# Antibody substitutions at the interface with a DUF982 protein

The target is a DUF982 domain-containing protein from Rhizobiaceae.

Target sequence: MHSFWWDKSVQLELGNAGKYRDVKSTREAVECLMLRWPHQDGRALAAAKRVCLQALEGKVKTEKARRAFIKAAEEAHLSIRSQ

Starting Fv, with heavy (HC) and light (LC) chains each numbered sequentially: VH: QVQLVQSGAEVKKPGASVKVSCKASGYTFTDYVIHWVRQAPGQGLEWMGYILPRVGLTKYHQNFKDRVTMTRDTSISTAYMELSRLRSDDTAVYYCARLLVWDPLGQLRNYWGQGTTVTVSS VL: DIVMSQSPSSLSASVGDRVTITCKSSQSLDLGGFDLSYLAWYQQKPGKSPKLLIYWGSSRASGVPDRFSGSGSGTDFTLTISSLQPEDFATYYCQQWDDGMTFGQGTKLEIK

Computed backbone of the complex, before any changes:
């Protein structure tokens, strides 16, 4: 169980306008945060990186990682589609 | 400051495996993704995949996913790339790299290892 | 994979010339809602690792001379060297990082 699947995915517009990445797990969230994020820093970004890594290490629950990821996306003004 | 130092050149026969090491220094090894990129003689650059050292999380390009394994040893800040069932067209320089990473001044930066030449010949 | 097509494959020019290299991606590299593209340009000399020149489509990397500029959006991108210098002999690559990483085939720039 290395991907840490989420109960509800997060649809994140990170790419072309109208193109959504379907983020279903903490693994996929970390990939977005570390490799594709449009900002160098931000409080929510830093927190999301930390919390998602802690969740992958089994130290916190995956729902906490999902919520932290959503806050980082809001901070970056990235569109999120409701699921 | 940031430095990626790779293992030495290798000569292999077809069918063998090669494992290239990449020792990182000058930064917190577990905080950054390490990419592996290769370049055959006279050819372009080919991305093979990455590893996130903190948890060993990997992503492989589809062309390599059946033959490549990326690992790390966090106690010695070293990443590894192993390519199995080598063919003559796997002859290339193999690089480890930190690519397109934000720095404190708000710019993206790359750091490359010096490259490891792998020659596959009968 | 996102395919990256560079042209020309090679180019011969004189010191002082303005040169342009183009790169096309098989799909848009734009980051929606931002004026950014997942597109970088690299310079590589024989026996050396690639050097980052341009990122986010048009941002010049630290230490890169003003004569290098990147432009374009969507699927069409251009690297321009406004006044070619002797040290600019190299192979140039475009690269996307929107989905994995893919490099163009390269453009070899030779001084006449």
């Amino acid at each position: 169980m290395h991907s840490f699947w989420w109960d509800k995915s997060v649809q994140l517009e990170l790419g072309n306008a109208g193109k959504y990445r379907d983020v279903k797990s903490t693994r996929e969230a970390v990939e977005c945060l570390m490799l594709r994020w449009p900002h160098q820093d931000g409080r929510a970004l830093a927190a999301a990186k930390r919390v998602c890594l802690q969740a992958l290490e089994g130290k916190v629950k995956t729902e906490k990682a999902r919520r932290a990821f959503i806050k980082a996306a809001e901070e970056a003004h990235l569109s999120i589609r409701s699921q | 400051q940031v430095q990626l130092v790779q293992s030495g050149a290798e000569v292999k026969k077809p069918g063998a495996s090669v494992k290239v090491s990449c020792k990182a220094s000058g930064y917190t090894f577990t905080d950054y993704v390490i990419h592996w990129v290769r370049q055959a003689p006279g050819q372009g650059l080919e991305w093979m995949g990455y590893i996130l050292p903190r948890v060993g999380l990997t992503k492989y390009h589809q062309n390599f996913k059946d033959r490549v394994t990326m690992t790390r040893d966090t106690s010695i800040s070293t990443a590894y790339m192993e390519l199995s069932r080598l063919r003559s067209d796997d002859t290339a320089v193999y690089y480890c790299a930190r690519l397109l990473v934000w720095d404190p001044l708000g710019q993206l930066r790359n750091y490359w290892g010096q490259g490891t030449t792998v020659t596959v010949s009968s | 994979d996102i395919v990256m097509s560079q042209s020309p494959s090679s180019l011969s020019a004189s010191v002082g010339d303005r040169v342009t290299i183009t790169c096309k991606s098989s799909q848009s590299l734009d980051l929606g809602g931002f004026d950014l593209s997942y597109l970088a340009w690299y310079q590589q000399k024989p026996g050396k690792s690639p050097k980052l020149l341009i990122y986010w489509g048009s941002s010049r990397a630290s230490g890169v001379p003003d004569r290098f500029s990147g432009s374009g959006s969507g699927t069409d991108f251009t690297l321009t060297i406004s006044s070619l210098q002797p040290e600019d002999f190299a192979t140039y690559y475009c690269q996307q990082w929107d989905d994995g990483m893919t490099f163009g085939q390269g453009t070899k720039l030779e001084i006449k």

All structures and binding changes here are a computer model's predictions, not measurements.

## The LC and HC third loops

What does LC D98Y do to the starting design? The mutant ranks better and becomes the incumbent. Aspartate's salt bridge to target R21 is lost, but tyrosine lies against target G15 and N16 and hydrogen-bonds to the N16 backbone. Main-chain bonds to target R21 and R36 survive. Fitting this loop seems to be worth more than pairing charges.

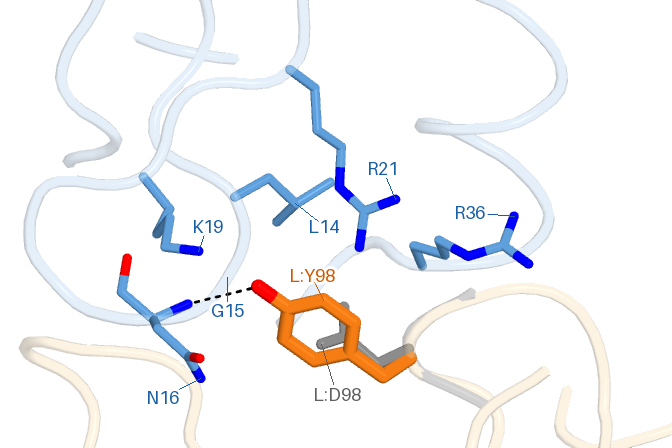
LC D98Y near target G15, N16, R21 and R36, with the old side chain gray, the new one orange and target residues blue. Only one of the repeated predictions is pictured each time, with dashes for its possible hydrogen bonds; the discussion ignores those that don't recur across predictions.

How does the incumbent respond to HC L108Y with LC M101F? The pair comes out ahead in the prediction, and both are carried forward. Neither old residue has a steady target contact, whereas the tyrosine meets target Q40 and the phenylalanine meets target L35. The rings plausibly fill unused space, though their contributions cannot be separated.

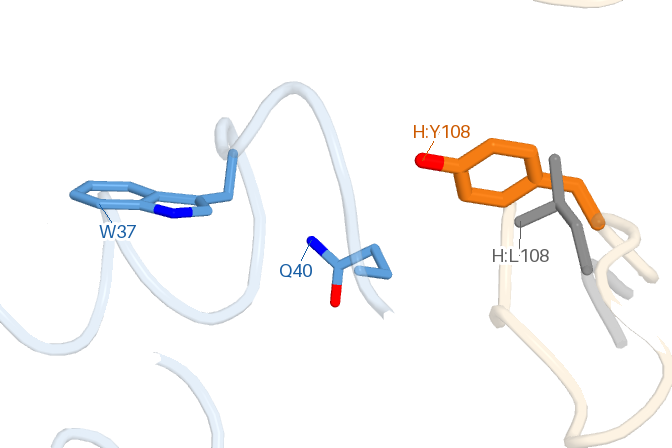
HC L108Y with target W37 and Q40.

What if LC F34L accompanies the reversal LC Y98D? This mutant ranks far worse. Phenylalanine touches target P38, H39 and L78, while leucine reaches only P38. Aspartate regains the target R21 salt bridge but gives up tyrosine's hold on G15 and N16, and LC S28 and D30 each lose a hydrogen bond to target N16.

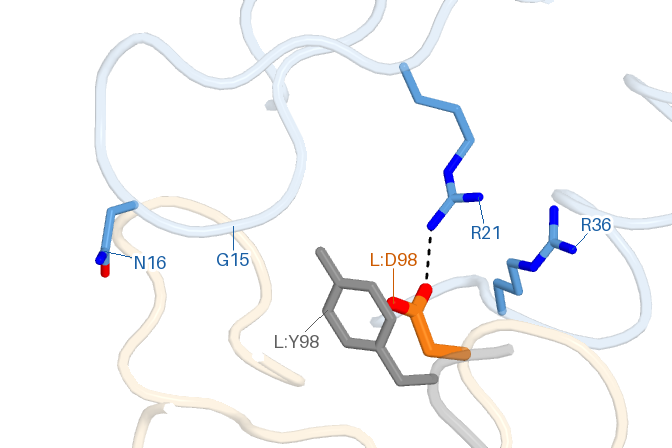
LC Y98D with target G15, N16, R21 and R36.

## The target's helices and flanking loops

How do HC V55F and HC W102H fare together? They are computed to be strongly unfavorable. Position 55 keeps target L56 and trades M1 for E57, while histidine keeps target Q40 and adds D41. Elsewhere, packing is lost between HC R54 and target E57, and between LC F34 and target H39. The larger ring at 55 may displace its neighbor, but either substitution could be responsible.

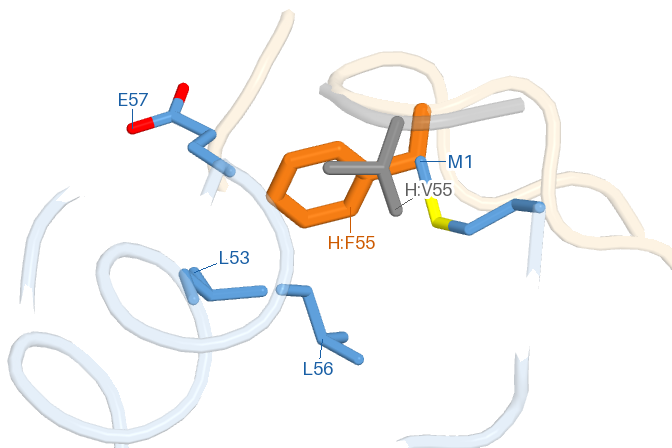
HC V55F with target M1, L53, L56 and E57.

What follows from LC G32I plus LC F101E? The pair is predicted to be neutral, so the incumbent stays. Isoleucine preserves glycine's backbone bond to target G15 and adds packing against E13, N16 and A17. Glutamate exchanges the ring's contact with target L35 for a salt bridge to R36. Gains and losses may cancel.

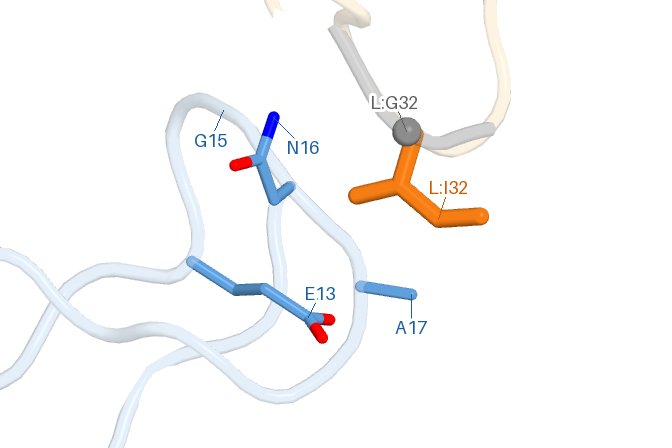
LC G32I with target E13, G15, N16 and A17.

Does HC W102F with LC D99T move the ranking? It stays about level, and neither is kept. Phenylalanine covers target Q40 as tryptophan does, and also reaches D41. Either residue at LC 99 only grazes target R36. A smaller aromatic ring appears adequate at HC 102.

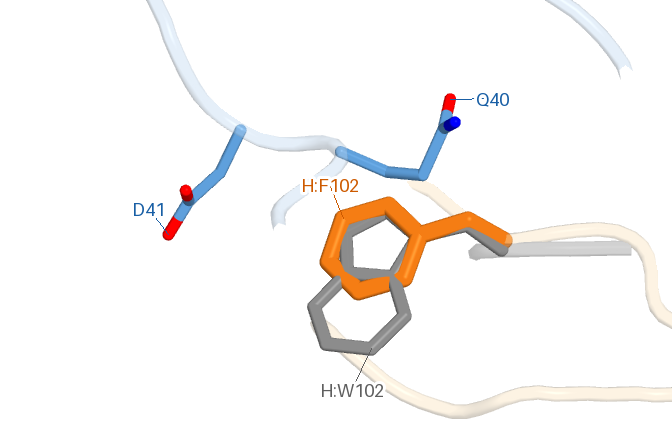
HC W102F with target Q40 and D41.

And if LC D99T is paired with HC W102R instead? The mutant ranks worse than the incumbent, although arginine retains the target Q40 contact and forms a salt bridge with D41. LC S28 also loses a bond to target N16. Since the previous mutant shares D99T, the difference points to arginine, whose ion pair may not repay the cost of shedding water.

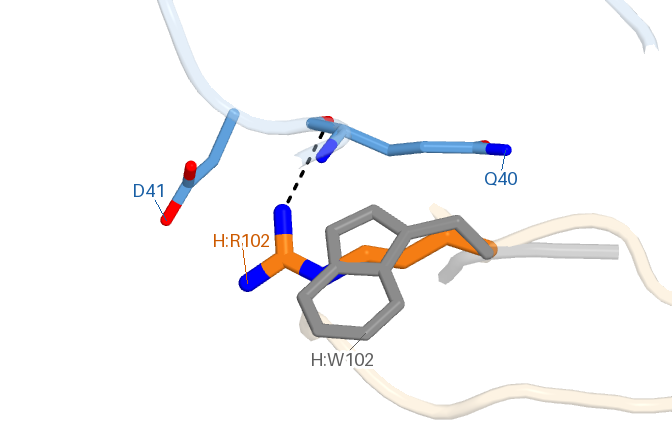
HC W102R with target Q40 and D41.

## Around target N16, R36 and P38

What is the effect of HC K59Q with LC Y38W? The pair falls far behind in the prediction. Glutamine removes lysine's positive charge from beside target R36, but also its salt bridge to target E31. Tryptophan still rests on target R36, without tyrosine's hydrogen bond to that backbone. LC S28 and D30 lose bonds to target N16 too, so several polar losses may contribute.

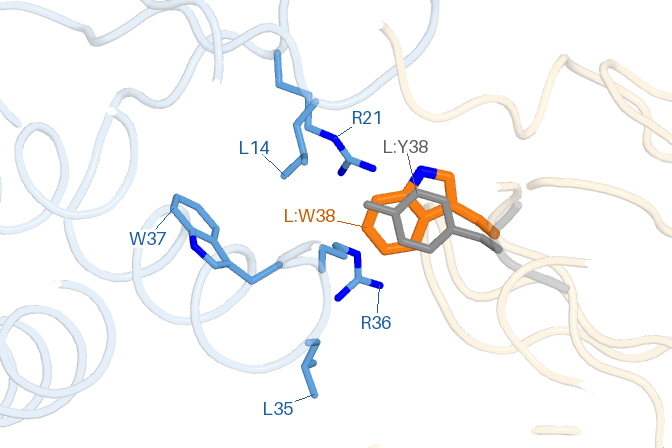
LC Y38W with target L14, L35, R36 and W37.

What does LC F34L do alone? It is predicted to be deleterious. Leucine keeps target P38 but loses H39 and L78, suggesting that the broad ring is needed to span them. The penalty is smaller than when LC Y98D accompanies it, consistent with both aromatics contributing.

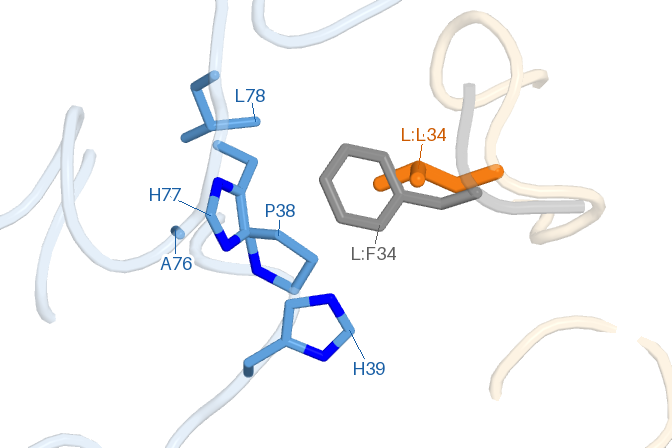
LC F34L with target P38, H39 and L78.

Where does LC L31F with LC Y98A land? It ranks far worse. Phenylalanine keeps leucine's contacts with target L14 and P38, exchanging G15 for L78. Alanine cannot reproduce tyrosine's packing on target G15 and N16, and retains only the backbone bond to R36. LC S28 and D30 again lose bonds to target N16. Removing tyrosine is a likely cost, but is not isolated here.

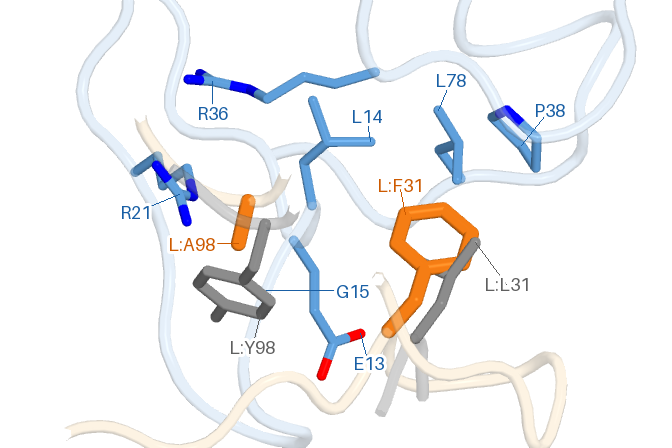
LC L31F and Y98A with target L14, G15, R36, P38 and L78.

How about HC Y32M with LC W97A? The prediction is essentially unchanged, and the incumbent stands. Methionine loses tyrosine's glancing contact with target M34. Alanine loses a backbone bond to target R36 and merely brushes L35, while LC D99 gains a salt bridge to target R36. Neither original ring packs substantially against the target, which may explain the tolerance.

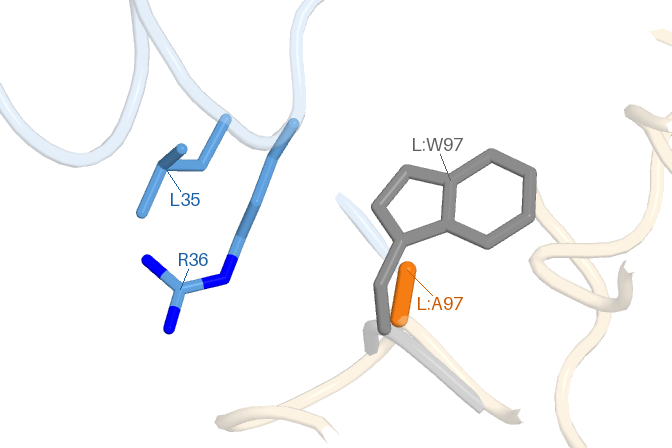
LC W97A with target L35 and R36.

## The LC first loop and HC second loop

What comes of LC G33N? It is computed to be neutral and is not retained. Glycine has no stable target partner, while asparagine hydrogen-bonds to target E13. That bond may do little more than replace bonds to water.

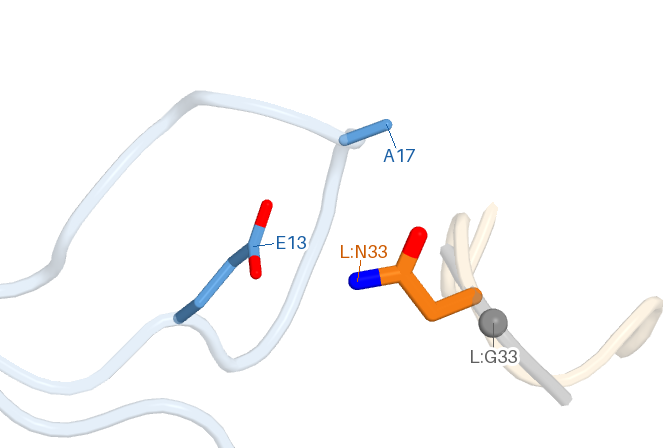
LC G33N with target E13 and A17.

How does HC N110S combined with LC L36K compare? It ranks better, and both substitutions join the incumbent. Leucine only skims target P38, whereas lysine hydrogen-bonds to the P38 backbone and to H39. LC F101 also gains contact with target R36, though LC Y98 loses its bond there and LC L31 leaves target G15. Neither residue at HC 110 steadily touches the target, so lysine is the likelier contributor, but an indirect effect of serine remains possible.

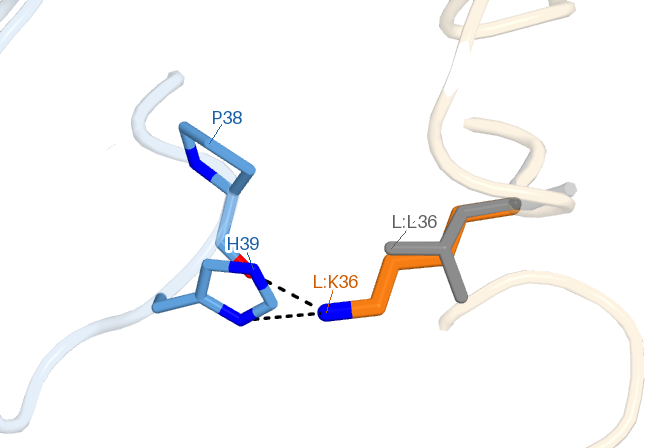
LC L36K with target P38 and H39.

What happens with LC L31Y and LC Y38W? Together they are predicted to be strongly deleterious. The new tyrosine keeps leucine's contacts with target L14 and P38 and bonds to the R36 backbone. Position 38 switches its hydrogen bond from the backbone of target R36 to that of L14. Meanwhile, LC S28 and D30 lose bonds to target N16, and LC F34 leaves target H39. The added bulk may shift the binder's loop.

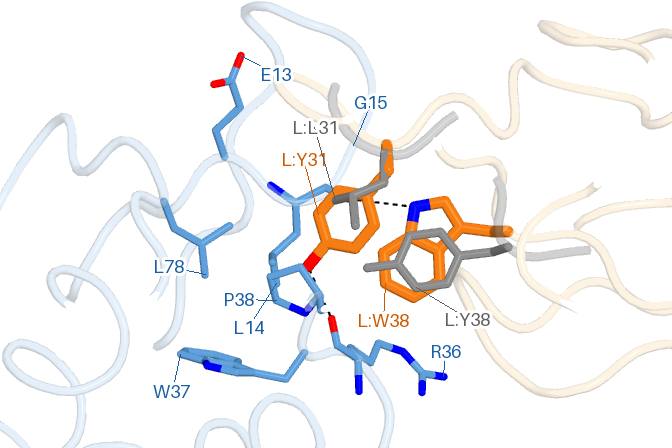
LC L31Y and Y38W with target L14, R36 and P38.

Does HC R54E with LC D99T make a difference? The mutant roughly ties with the incumbent and is set aside. Glutamate replaces arginine's salt bridge to target E57 with a nearby like charge, yet still lies against L53 and E57. LC 99 remains marginal to target R36. Charge at HC 54 seems to matter little.

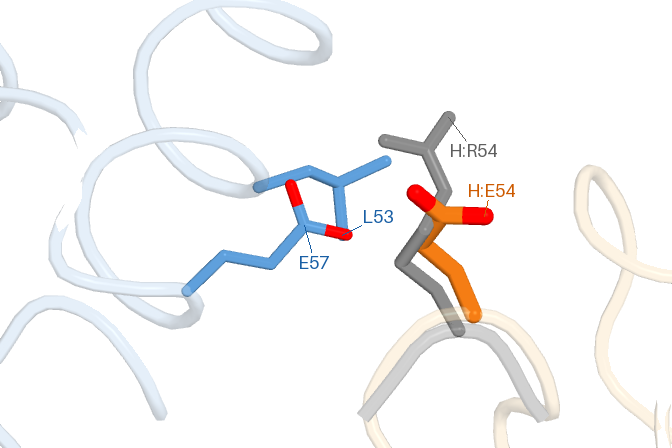
HC R54E with target L53 and E57.

What about HC R54K alone? This is also predicted to be neutral, leaving the incumbent in place. Lysine lacks the salt bridge but preserves packing against target L53 and E57, again suggesting that the ion pair is dispensable.

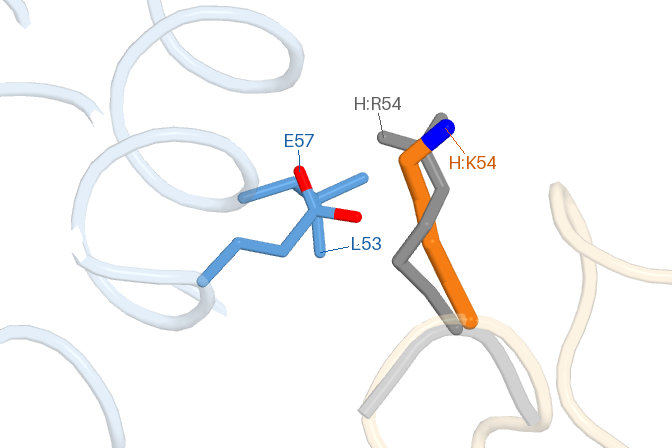
HC R54K with target L53 and E57.

How does LC L31T perform? It comes out far behind in the prediction. Leucine spans target L14 and P38, while the shorter, more polar threonine just grazes G15. LC S28 and D30 lose bonds to target N16, and LC K36 loses its bond to target H39. New contacts elsewhere, including a bond from HC Y108 to target Q40, do not compensate. Leucine probably both covers a hydrophobic patch and positions its loop.

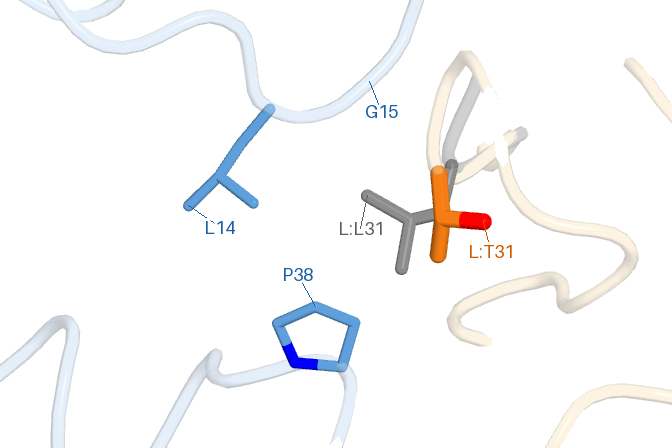
LC L31T with target L14, G15 and P38.

## The whole interface

The best design carries HC L108Y and N110S with LC L36K, D98Y and M101F. It ranks far better than the start, and its interface is predicted with confidence.

Final sequence: VH: QVQLVQSGAEVKKPGASVKVSCKASGYTFTDYVIHWVRQAPGQGLEWMGYILPRVGLTKYHQNFKDRVTMTRDTSISTAYMELSRLRSDDTAVYYCARLLVWDPLGQYRSYWGQGTTVTVSS VL: DIVMSQSPSSLSASVGDRVTITCKSSQSLDLGGFDKSYLAWYQQKPGKSPKLLIYWGSSRASGVPDRFSGSGSGTDFTLTISSLQPEDFATYYCQQWYDGFTFGQGTKLEIK

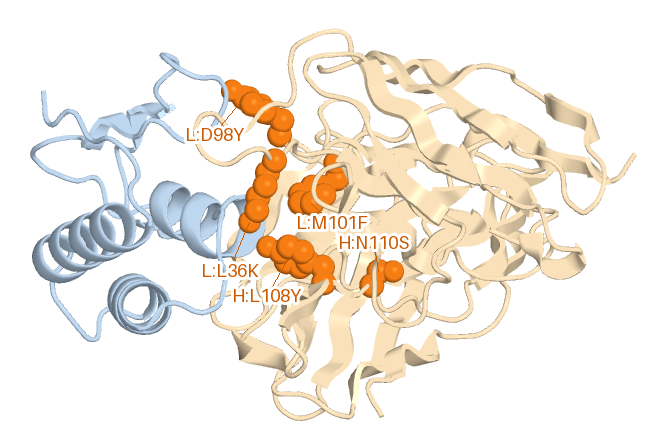
The final complex, with the target pale blue, the binder pale orange and side chains that differ from the start as orange spheres.

The predictions favor a light chain that fits closely against the target loops around N16 and P38. The clearest evidence, from single substitutions, supports leucine at LC 31 against target L14 and P38, phenylalanine at LC 34 across target P38, H39 and L78, and tyrosine at LC 98 against target G15 and N16.

Paired substitutions give less direct support for a long hydrogen-bond donor at LC 36, an aromatic at LC 101 beside target L35, and aromatics at HC 102 and 108 beside target Q40. They also argue for keeping the hydroxyl of LC Y38 on the target R36 backbone and the charge of HC K59 beside target E31.

The predictions disfavor a small polar residue at LC 31, loss of the rings at LC 34 or 98, arginine at HC 102, and enlarging LC 31 and 38 together. Many unfavorable mutants lose bonds from LC S28 and D30 to target N16, so preserving that network appears more useful than adding an isolated hydrogen bond or salt bridge.